Side-chain edits at an antibody interface with a carbonic anhydrase

This site on a gammaproteobacterial carbonic anhydrase poses a mixed chemical problem. Charged and polar groups, which need partners when buried, lie among aromatic and aliphatic side chains, and an antibody Fv must accommodate both. All structures and outcomes here are computed, not measured, with binding judged from the predicted interfaces.

Target sequence: MYWGDLSSEYALCSSGVNQSPVNIVTDNVIEADLPPLVLNPHISEIDMVNNGHTIQANIKGNNTFTNDAGSFNLLQFHFHAPSEHTIDSKSFPLEVHFVHADQDARLAVIGVMFEVGKSNPELAQMWKDMPEANQSKKMLINALTKVKLLPEKKSYYRLNGSLTTPPCTEGVRWFILKDTIEASQEQIDKFHNVIGTDTNRPTQPINARVILQ

Starting Fv: VH: DVQLQESGPSLVKPSQTLSLTCSVTGDSFWYQPWSWIRKFPGNRLEYMGYVYLVRNNLYNPSLKSRISITRDTSKNQYYLDLNSVTTEDTATYYCANLQYDYWGQGTLVTVSA VL: DIVLTQSPATLSVTPGNSVSLSCRASQSVGNLYHWYQQKSHESPRLLIKAASTRDSGIPSRFSGSGSGTDFTLSINSVETEDFGMYFCQQSFFGLSTFGGGTKLEIK

Modelled complex:
Amino acid sequence: MYWGDLSSEYALCSSGVNQSPVNIVTDNVIEADLPPLVLNPHISEIDMVNNGHTIQANIKGNNTFTNDAGSFNLLQFHFHAPSEHTIDSKSFPLEVHFVHADQDARLAVIGVMFEVGKSNPELAQMWKDMPEANQSKKMLINALTKVKLLPEKKSYYRLNGSLTTPPCTEGVRWFILKDTIEASQEQIDKFHNVIGTDTNRPTQPINARVILQ
Amino acid sequence: DVQLQESGPSLVKPSQTLSLTCSVTGDSFWYQPWSWIRKFPGNRLEYMGYVYLVRNNLYNPSLKSRISITRDTSKNQYYLDLNSVTTEDTATYYCANLQYDYWGQGTLVTVSA
Amino acid sequence: DIVLTQSPATLSVTPGNSVSLSCRASQSVGNLYHWYQQKSHESPRLLIKAASTRDSGIPSRFSGSGSGTDFTLSINSVETEDFGMYFCQQSFFGLSTFGGGTKLEIK
């Protein structure tokens, strides 16, 4: 869906030049010695919300990641099906976004792609009683490094972009993890059926941006 | 047990800025859309806008040149500033979080010379 | 912007009778529309969420139906406590919007 075409108030969605998501063309990605993502997650209470557009887990606690750009605290994570980012024009069946902010209100998002495969035990727990639209439920989640919502290797594509929903705010630091994780087709279908529609924004022009790896 | 309470002036003169505070008490998840909604004397409701995440505000296009919604999480408060008011801004103002059906009691603001 | 048009503007009813209130959207909102009640001097209160799901504590005489663009709130056997304003609201796209309201009053 092209958000900028639907309302003049979302003009950045159509006029922005650093918009997300993008297609990552691996031949055009520049090799760099990227600093590791250093995560400090904890067991946390989440409020899992169906806001009619996605399932979003709002999170309490001090779950940080640190990179040479700073230290960022996790605010929420949410899902898109099909994926928003593509790699060499390949769309993935599911993508999760871990949305963070630092103390200066700068945003950073870690993105992880799913492949169809084995049932994901964390999604099995989280999505057992998936809330319907405008409902929520609270639960505990283990530290993110100990559950199958992140791949073991944290190597990533690095780019600057935007939020993918209105108002499509730019200045977002994106870290798209290279390795995928698995979810079963049944789990992916369950998410898609609960939301009732595709939840991905179309890919946007890269323009003058550089993607590092 | 989340409660919302509006505070601010009940009378504002035309061309001035209307400033309201919403105090949020109880165990809430503060990185959610937090809204201002007003009810005009003719019983029409208008969604004015929200603050979401740290910098992701969305405003009613009819108000966007005049409205600012901000938040101070250390005080558990968020704010409405509406610039250059006219008598047509006379309304009852509510702070709300529609995801959870949280509403303040509402505060009547009259704009009069 | 998605415009919600409610009809009728005013509905007079004798307690015990049943009524239906209409809300029409200018474009499809799927099932992401909701019904609120507002009595005099009170804040709005959610009645029906996501087209047809009653909120916690809402009496079974309230029901919602419809999808896409045409939505109905039904009240079976109206009680004296039911008089007041009723609003539909959409959460499908962009900034949320409300309908113009239907006033339910005693005949």

Numbering runs sequentially along each chain, not by an antibody scheme. Binder residues are marked heavy or light, and all others belong to the target. Each variant is compared with the parent, the best design up to that point.

The first variant is heavy Tyr100Arg/light Phe92Asn. Heavy Tyr100, in CDR-H3, lies against Asp47 and hydrogen-bonds to it, while light Phe92, in CDR-L3, makes a backbone hydrogen bond to His53. Against the parent, predicted binding is far weaker. No reliable pose emerges, so the new contacts are unknown. Arginine could in principle pair with Asp47, but both edits remove an aromatic ring, and their effects cannot be separated.

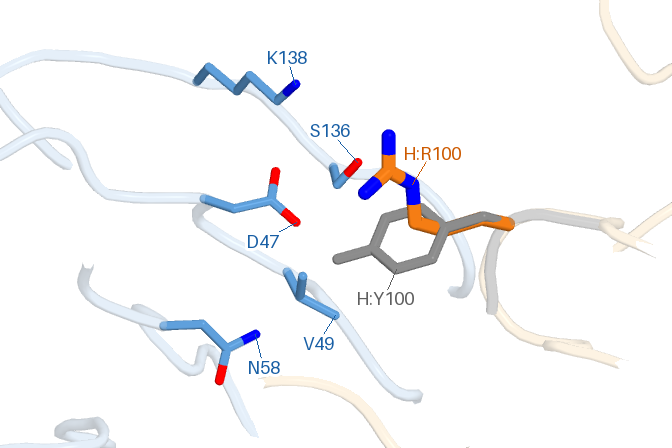
Heavy Tyr100Arg overlaid on the parent's pose near Asp47, Val49 and Lys138, with the old side chain gray, the new one orange and target residues blue. These views use one predicted model apiece and draw its polar contacts as dashes; the text goes by what most predictions agree on, which may be fewer bonds.

Heavy Tyr100Phe keeps the ring that rests on Asp47 and removes only the hydroxyl. With this edit, the binder is predicted to fall far short of the parent. The model cannot place it with confidence. Since so little else changes, the hydrogen bond to Asp47 is probably important: phenylalanine has no polar group to offer a carboxylate.

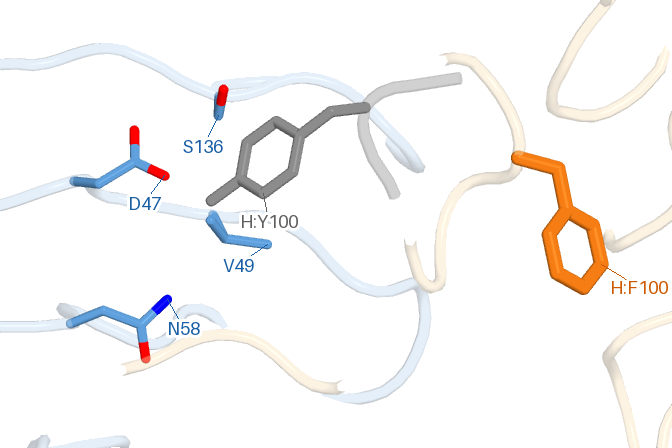
Heavy Tyr100Phe overlaid on the parent's pose beside Asp47, Val49 and Asn58.

Heavy Leu58Asp/light Leu32Phe replaces a CDR-H2 leucine touching Tyr10 and a CDR-L1 leucine touching Gly52. The predicted call is a large reduction in binding. The pose is again uncertain. A charge may be unwelcome against the Tyr10 ring, or phenylalanine may be too bulky beside Gly52, and either could account for the result.

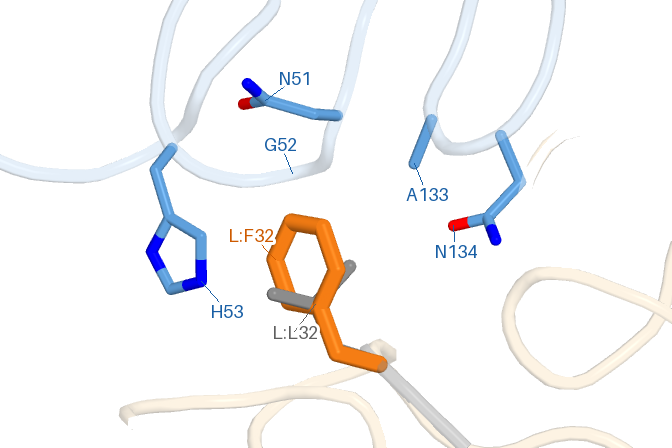
Light Leu32Phe overlaid on the parent's pose near Asn51, Gly52 and His53.

Light Gly30Arg adds a long, basic side chain at a CDR-L1 position with no consistent target contact. In the model, this is a gain for binding. The arginine hydrogen-bonds to the backbone of Ile195 and lies against Thr197. Its length and polar tip apparently let it engage a loop that glycine cannot reach. This variant becomes the parent.

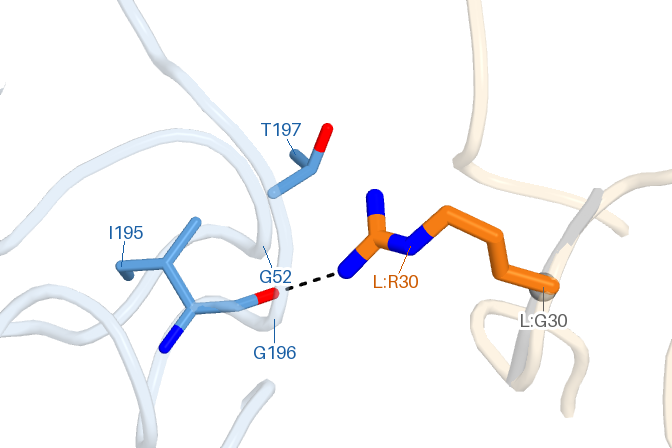
Light Gly30Arg with Ile195, Gly196 and Thr197.

Heavy Tyr100Trp enlarges the ring that bonds to Asp47 and, in this parent, also touches Val49. Following the edit, the complex shows severely impaired predicted binding. It has no dependable pose. Tryptophan can donate a hydrogen bond, but from a different place on a larger ring. Together with the arginine and phenylalanine variants, this suggests that the position needs both the shape of tyrosine and its hydroxyl.

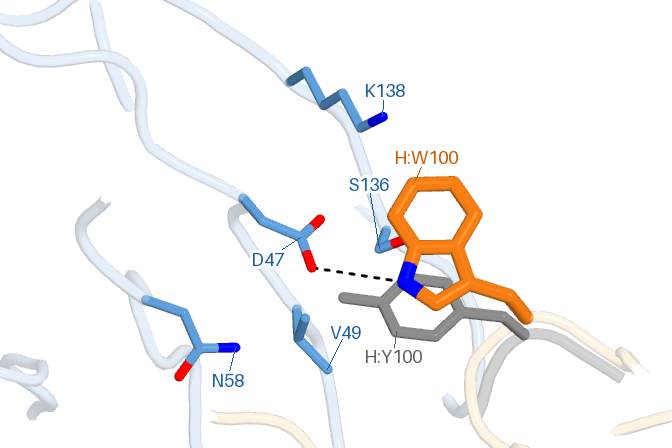
Heavy Tyr100Trp with Asp47, Val49 and Lys138.

Light Arg30Phe puts an aromatic ring in place of the arginine that contacts Thr197 and the Ile195 backbone. Applied to the parent, it strongly disfavors predicted binding. The binder's placement becomes uncertain. The lost hydrogen bond is unlikely to be the whole explanation, because the starting design holds a pose with glycine here. A rigid, nonpolar ring may itself fit poorly against this loop.

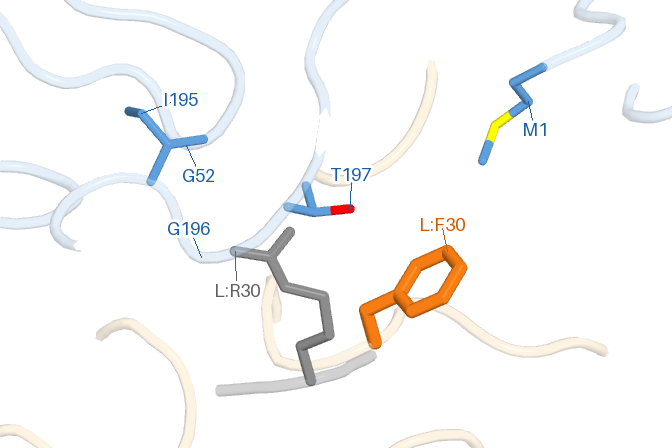
Light Arg30Phe with Ile195, Gly196 and Thr197.

Heavy Tyr52Trp/light Phe93Asp alters CDR-H2 and CDR-L3 together. Heavy Tyr52 hydrogen-bonds to Gln56 and Gln76, and light Phe93 covers Trp3, Leu6 and Tyr10. Relative to the parent, computed binding is much weaker. No trustworthy pose is found. The pair removes the hydroxyl serving the glutamines and puts a charge on a hydrophobic patch, and either change could be costly.

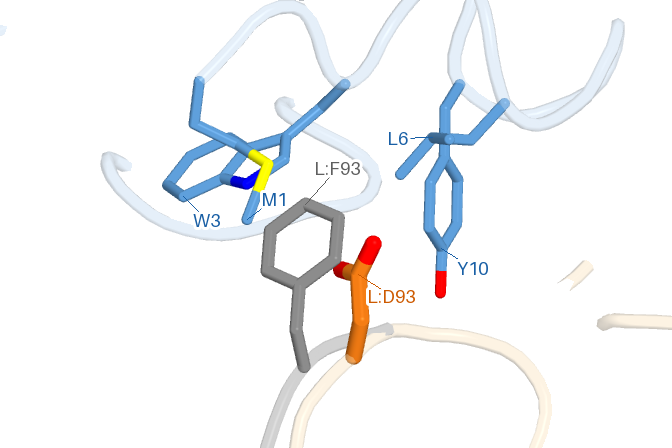
Light Phe93Asp with Trp3, Leu6 and Tyr10.

Light Leu32Ile swaps the leucine on Gly52 for its isomer. With isoleucine included, the binder is expected to underperform the parent. The new side chain leaves Gly52 and only grazes Ala133, although heavy Leu53 picks up a contact with Leu75. Branching closer to the backbone probably spoils a fit that depends on shape as well as hydrophobicity, which would also agree with the earlier variant carrying phenylalanine here.

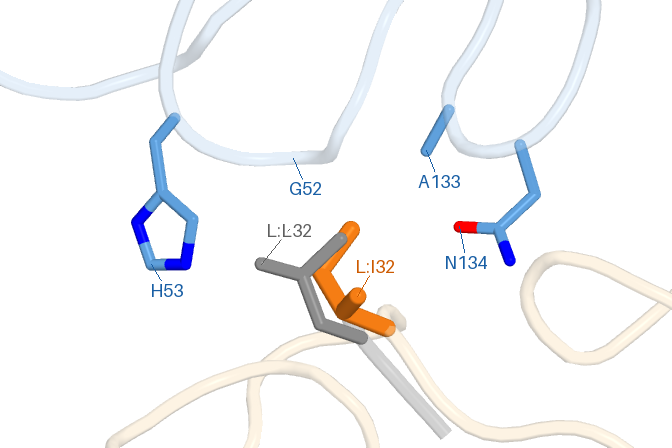
Light Leu32Ile with Gly52, His53 and Ala133.

Light Gly94Phe adds a ring in CDR-L3, where glycine only brushes Tyr10. The prediction is that it enhances binding. The phenylalanine settles against Trp3, His53, Thr165 and Pro166, and its backbone hydrogen-bonds to Tyr10. Elsewhere, heavy Gln32 bonds to Asn58 and heavy Leu58 meets Glu9. The ring likely fills space that glycine leaves empty, among aromatic and proline neighbors well suited to it. This variant is the new parent.

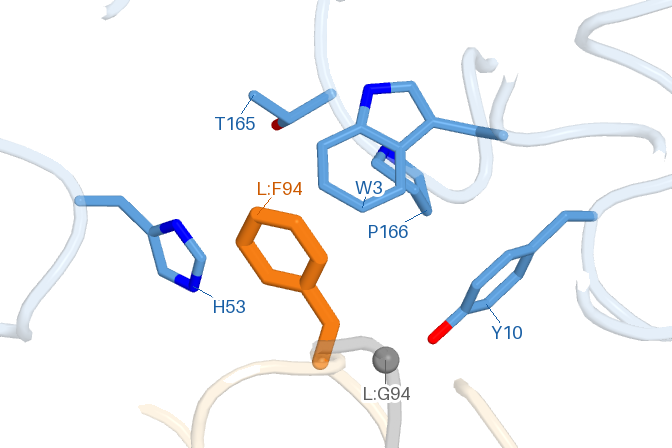
Light Gly94Phe with Trp3, Tyr10, His53, Thr165 and Pro166.

Heavy Tyr52Phe removes the hydroxyl from the residue that bonds to Gln56 and Gln76. By the model's account, this is a loss for binding. The phenylalanine keeps no regular contact with the target. Heavy Tyr31, light His34 and light Ala50 gain contacts, but a salt bridge from heavy Asp27 to Lys138 disappears, as do the heavy Gln32 bond to Asn58 and the heavy Asn56 contact with Pro167. A ring of this size seems to need its hydroxyl to engage the site.

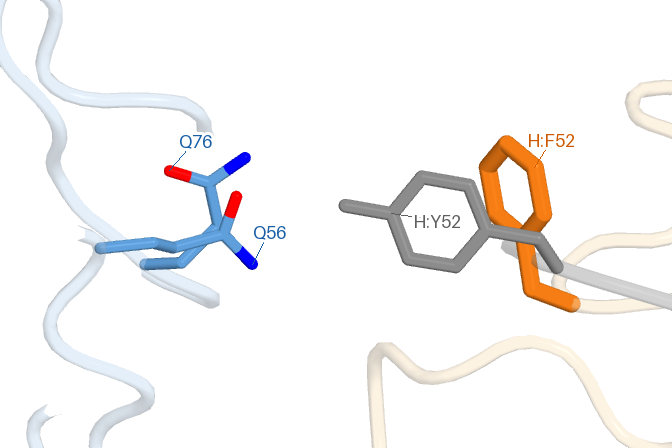
Heavy Tyr52Phe with Gln56 and Gln76.

Heavy Tyr52Trp/light Phe93Asp is next applied to the parent carrying light Phe94. Heavy Tyr52 still bonds to Gln56 and Gln76, while light Phe93 now rests only on Leu6. After these edits, the modelled complex shows improved binding. Light Asp93 lies against Tyr10 and hydrogen-bonds to it, and heavy Trp52 makes only glancing contact with Leu75, Leu107 and Leu163. Heavy Phe29 gains Glu45, heavy Leu53 replaces heavy Val54 on Ala105, and the heavy Gln32 and heavy Asn56 contacts with Asn58 and Pro167 are lost.

Light Phe94 is the only difference from the earlier variant with this pair, which fared far worse than its own parent. Plausibly, its ring takes over the covering of Trp3 and frees light position 93 for a polar role. Neither new edit can be credited alone, and both are carried forward.

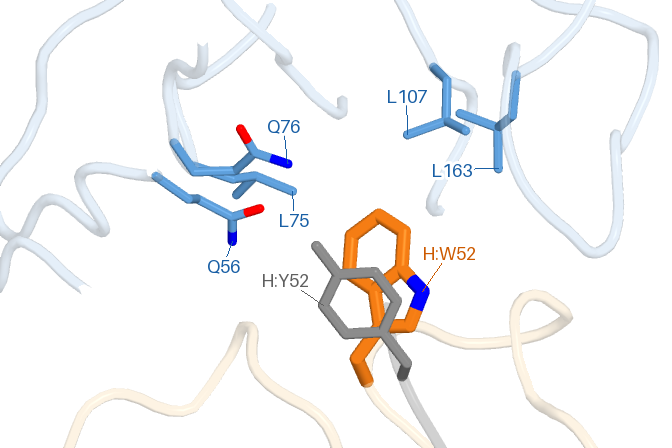
Heavy Tyr52Trp with Gln56, Leu75, Gln76, Leu107 and Leu163.

Heavy Asn56Tyr enlarges a CDR-H2 residue that hydrogen-bonds to Thr169. In this parent, the edit is predicted to be roughly binding-neutral. The tyrosine bonds to the Ala105 backbone and lies on Ala105, Leu107 and Thr169. However, heavy Leu53 loses Leu107, and heavy Leu58 loses Pro166 and Pro167. Gains and losses appear to cancel, and the parent is retained.

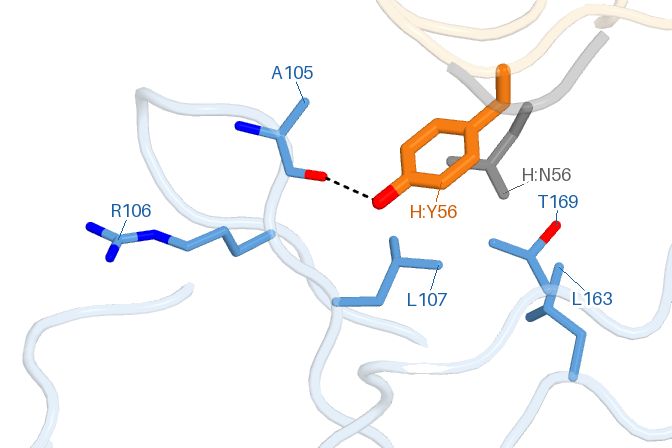
Heavy Asn56Tyr with Ala105, Leu107 and Thr169.

Light Leu95Val shortens a CDR-L3 residue that touches Glu9 and Tyr10 and makes a backbone hydrogen bond to Tyr10. Compared with the parent, predicted binding is about equivalent. Valine gives up Glu9 but keeps both the bond and the contact with Tyr10, which suggests that the extra reach of leucine adds little. The edit is not kept.

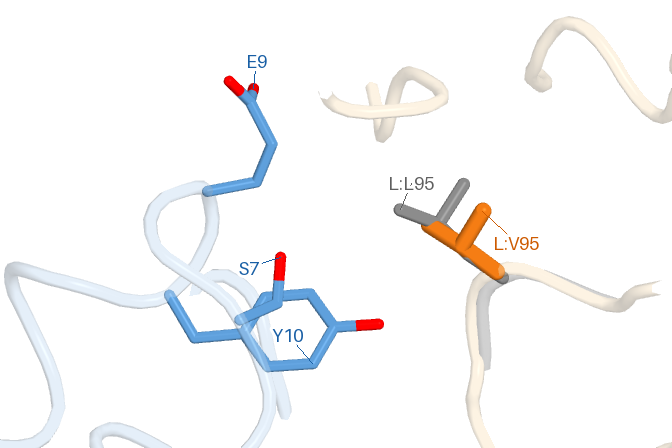
Light Leu95Val with Ser7, Glu9 and Tyr10.

Heavy Leu58Ala/light Leu95Met changes leucines that share Tyr10 as a partner. Heavy Leu58 also touches Pro166 and Pro167, and light Leu95 touches Glu9. With both edits present, the binder is predicted to trail the parent. The alanine has no lasting target contact, and the methionine keeps only the backbone bond to Tyr10. Among other shifts, heavy Gln99 loses its bond to the Gln135 backbone. Reduced nonpolar cover on Tyr10 and the prolines is a likely cause, though the share of each edit is unknown.

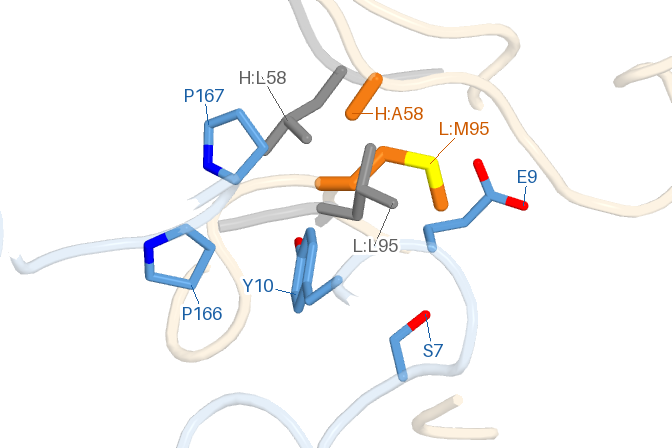
Heavy Leu58Ala/light Leu95Met with Glu9, Tyr10, Pro166 and Pro167.

Heavy Trp30Pro replaces a CDR-H1 residue that has no persistent contact with the target. The predicted call is essentially no change in binding. Proline just skims Ile59 and Lys60. Heavy Lys64 gains a salt bridge to Glu9, while contacts with Ala105, Pro166 and Gln135 are lost elsewhere. The position appears peripheral, and the parent stands.

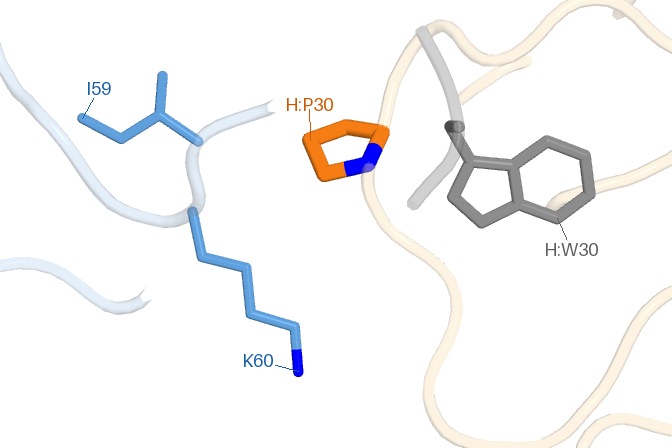
Heavy Trp30Pro with Ile59 and Lys60.

The best design overall carries heavy Tyr52Trp and light Gly30Arg/Phe93Asp/Gly94Phe. Its interface is modelled with confidence, and it is predicted to bind far better than the starting Fv.

Final Fv: VH: DVQLQESGPSLVKPSQTLSLTCSVTGDSFWYQPWSWIRKFPGNRLEYMGYVWLVRNNLYNPSLKSRISITRDTSKNQYYLDLNSVTTEDTATYYCANLQYDYWGQGTLVTVSA VL: DIVLTQSPATLSVTPGNSVSLSCRASQSVRNLYHWYQQKSHESPRLLIKAASTRDSGIPSRFSGSGSGTDFTLSINSVETEDFGMYFCQQSFDFLSTFGGGTKLEIK

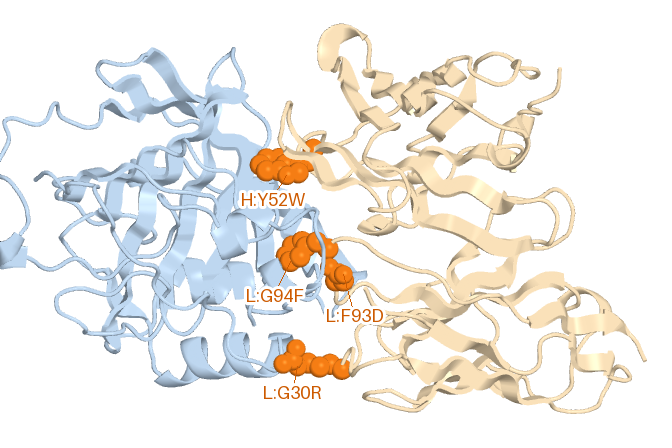
The final complex, with the target pale blue, the binder pale orange and side chains that differ from the start as orange spheres.

For this target, the predictions favor tyrosine at heavy position 100, bonded to Asp47, and an aromatic ring at light position 94, against Trp3, His53, Thr165 and Pro166. They favor a long, polar side chain such as arginine at light position 30 near Thr197, and leucine at light position 32 on Gly52. Leucine at heavy position 58 suits Tyr10 and the prolines, though its replacements are tested only in pairs, and light position 95 accepts leucine or valine. Heavy Phe29, never edited, lies broadly across the region of Glu45 to Asp47 and Asn58 to Lys60. Heavy positions 30 and 56 tolerate the substitutions tried.

The predictions argue against replacing heavy Tyr100, even with another aromatic residue, against phenylalanine at light position 30 or heavy position 52, and against isoleucine at light position 32. They favor heavy Trp52 with light Asp93 only when light Phe94 is present, which suggests keeping a ring on Trp3 before introducing a charge beside it.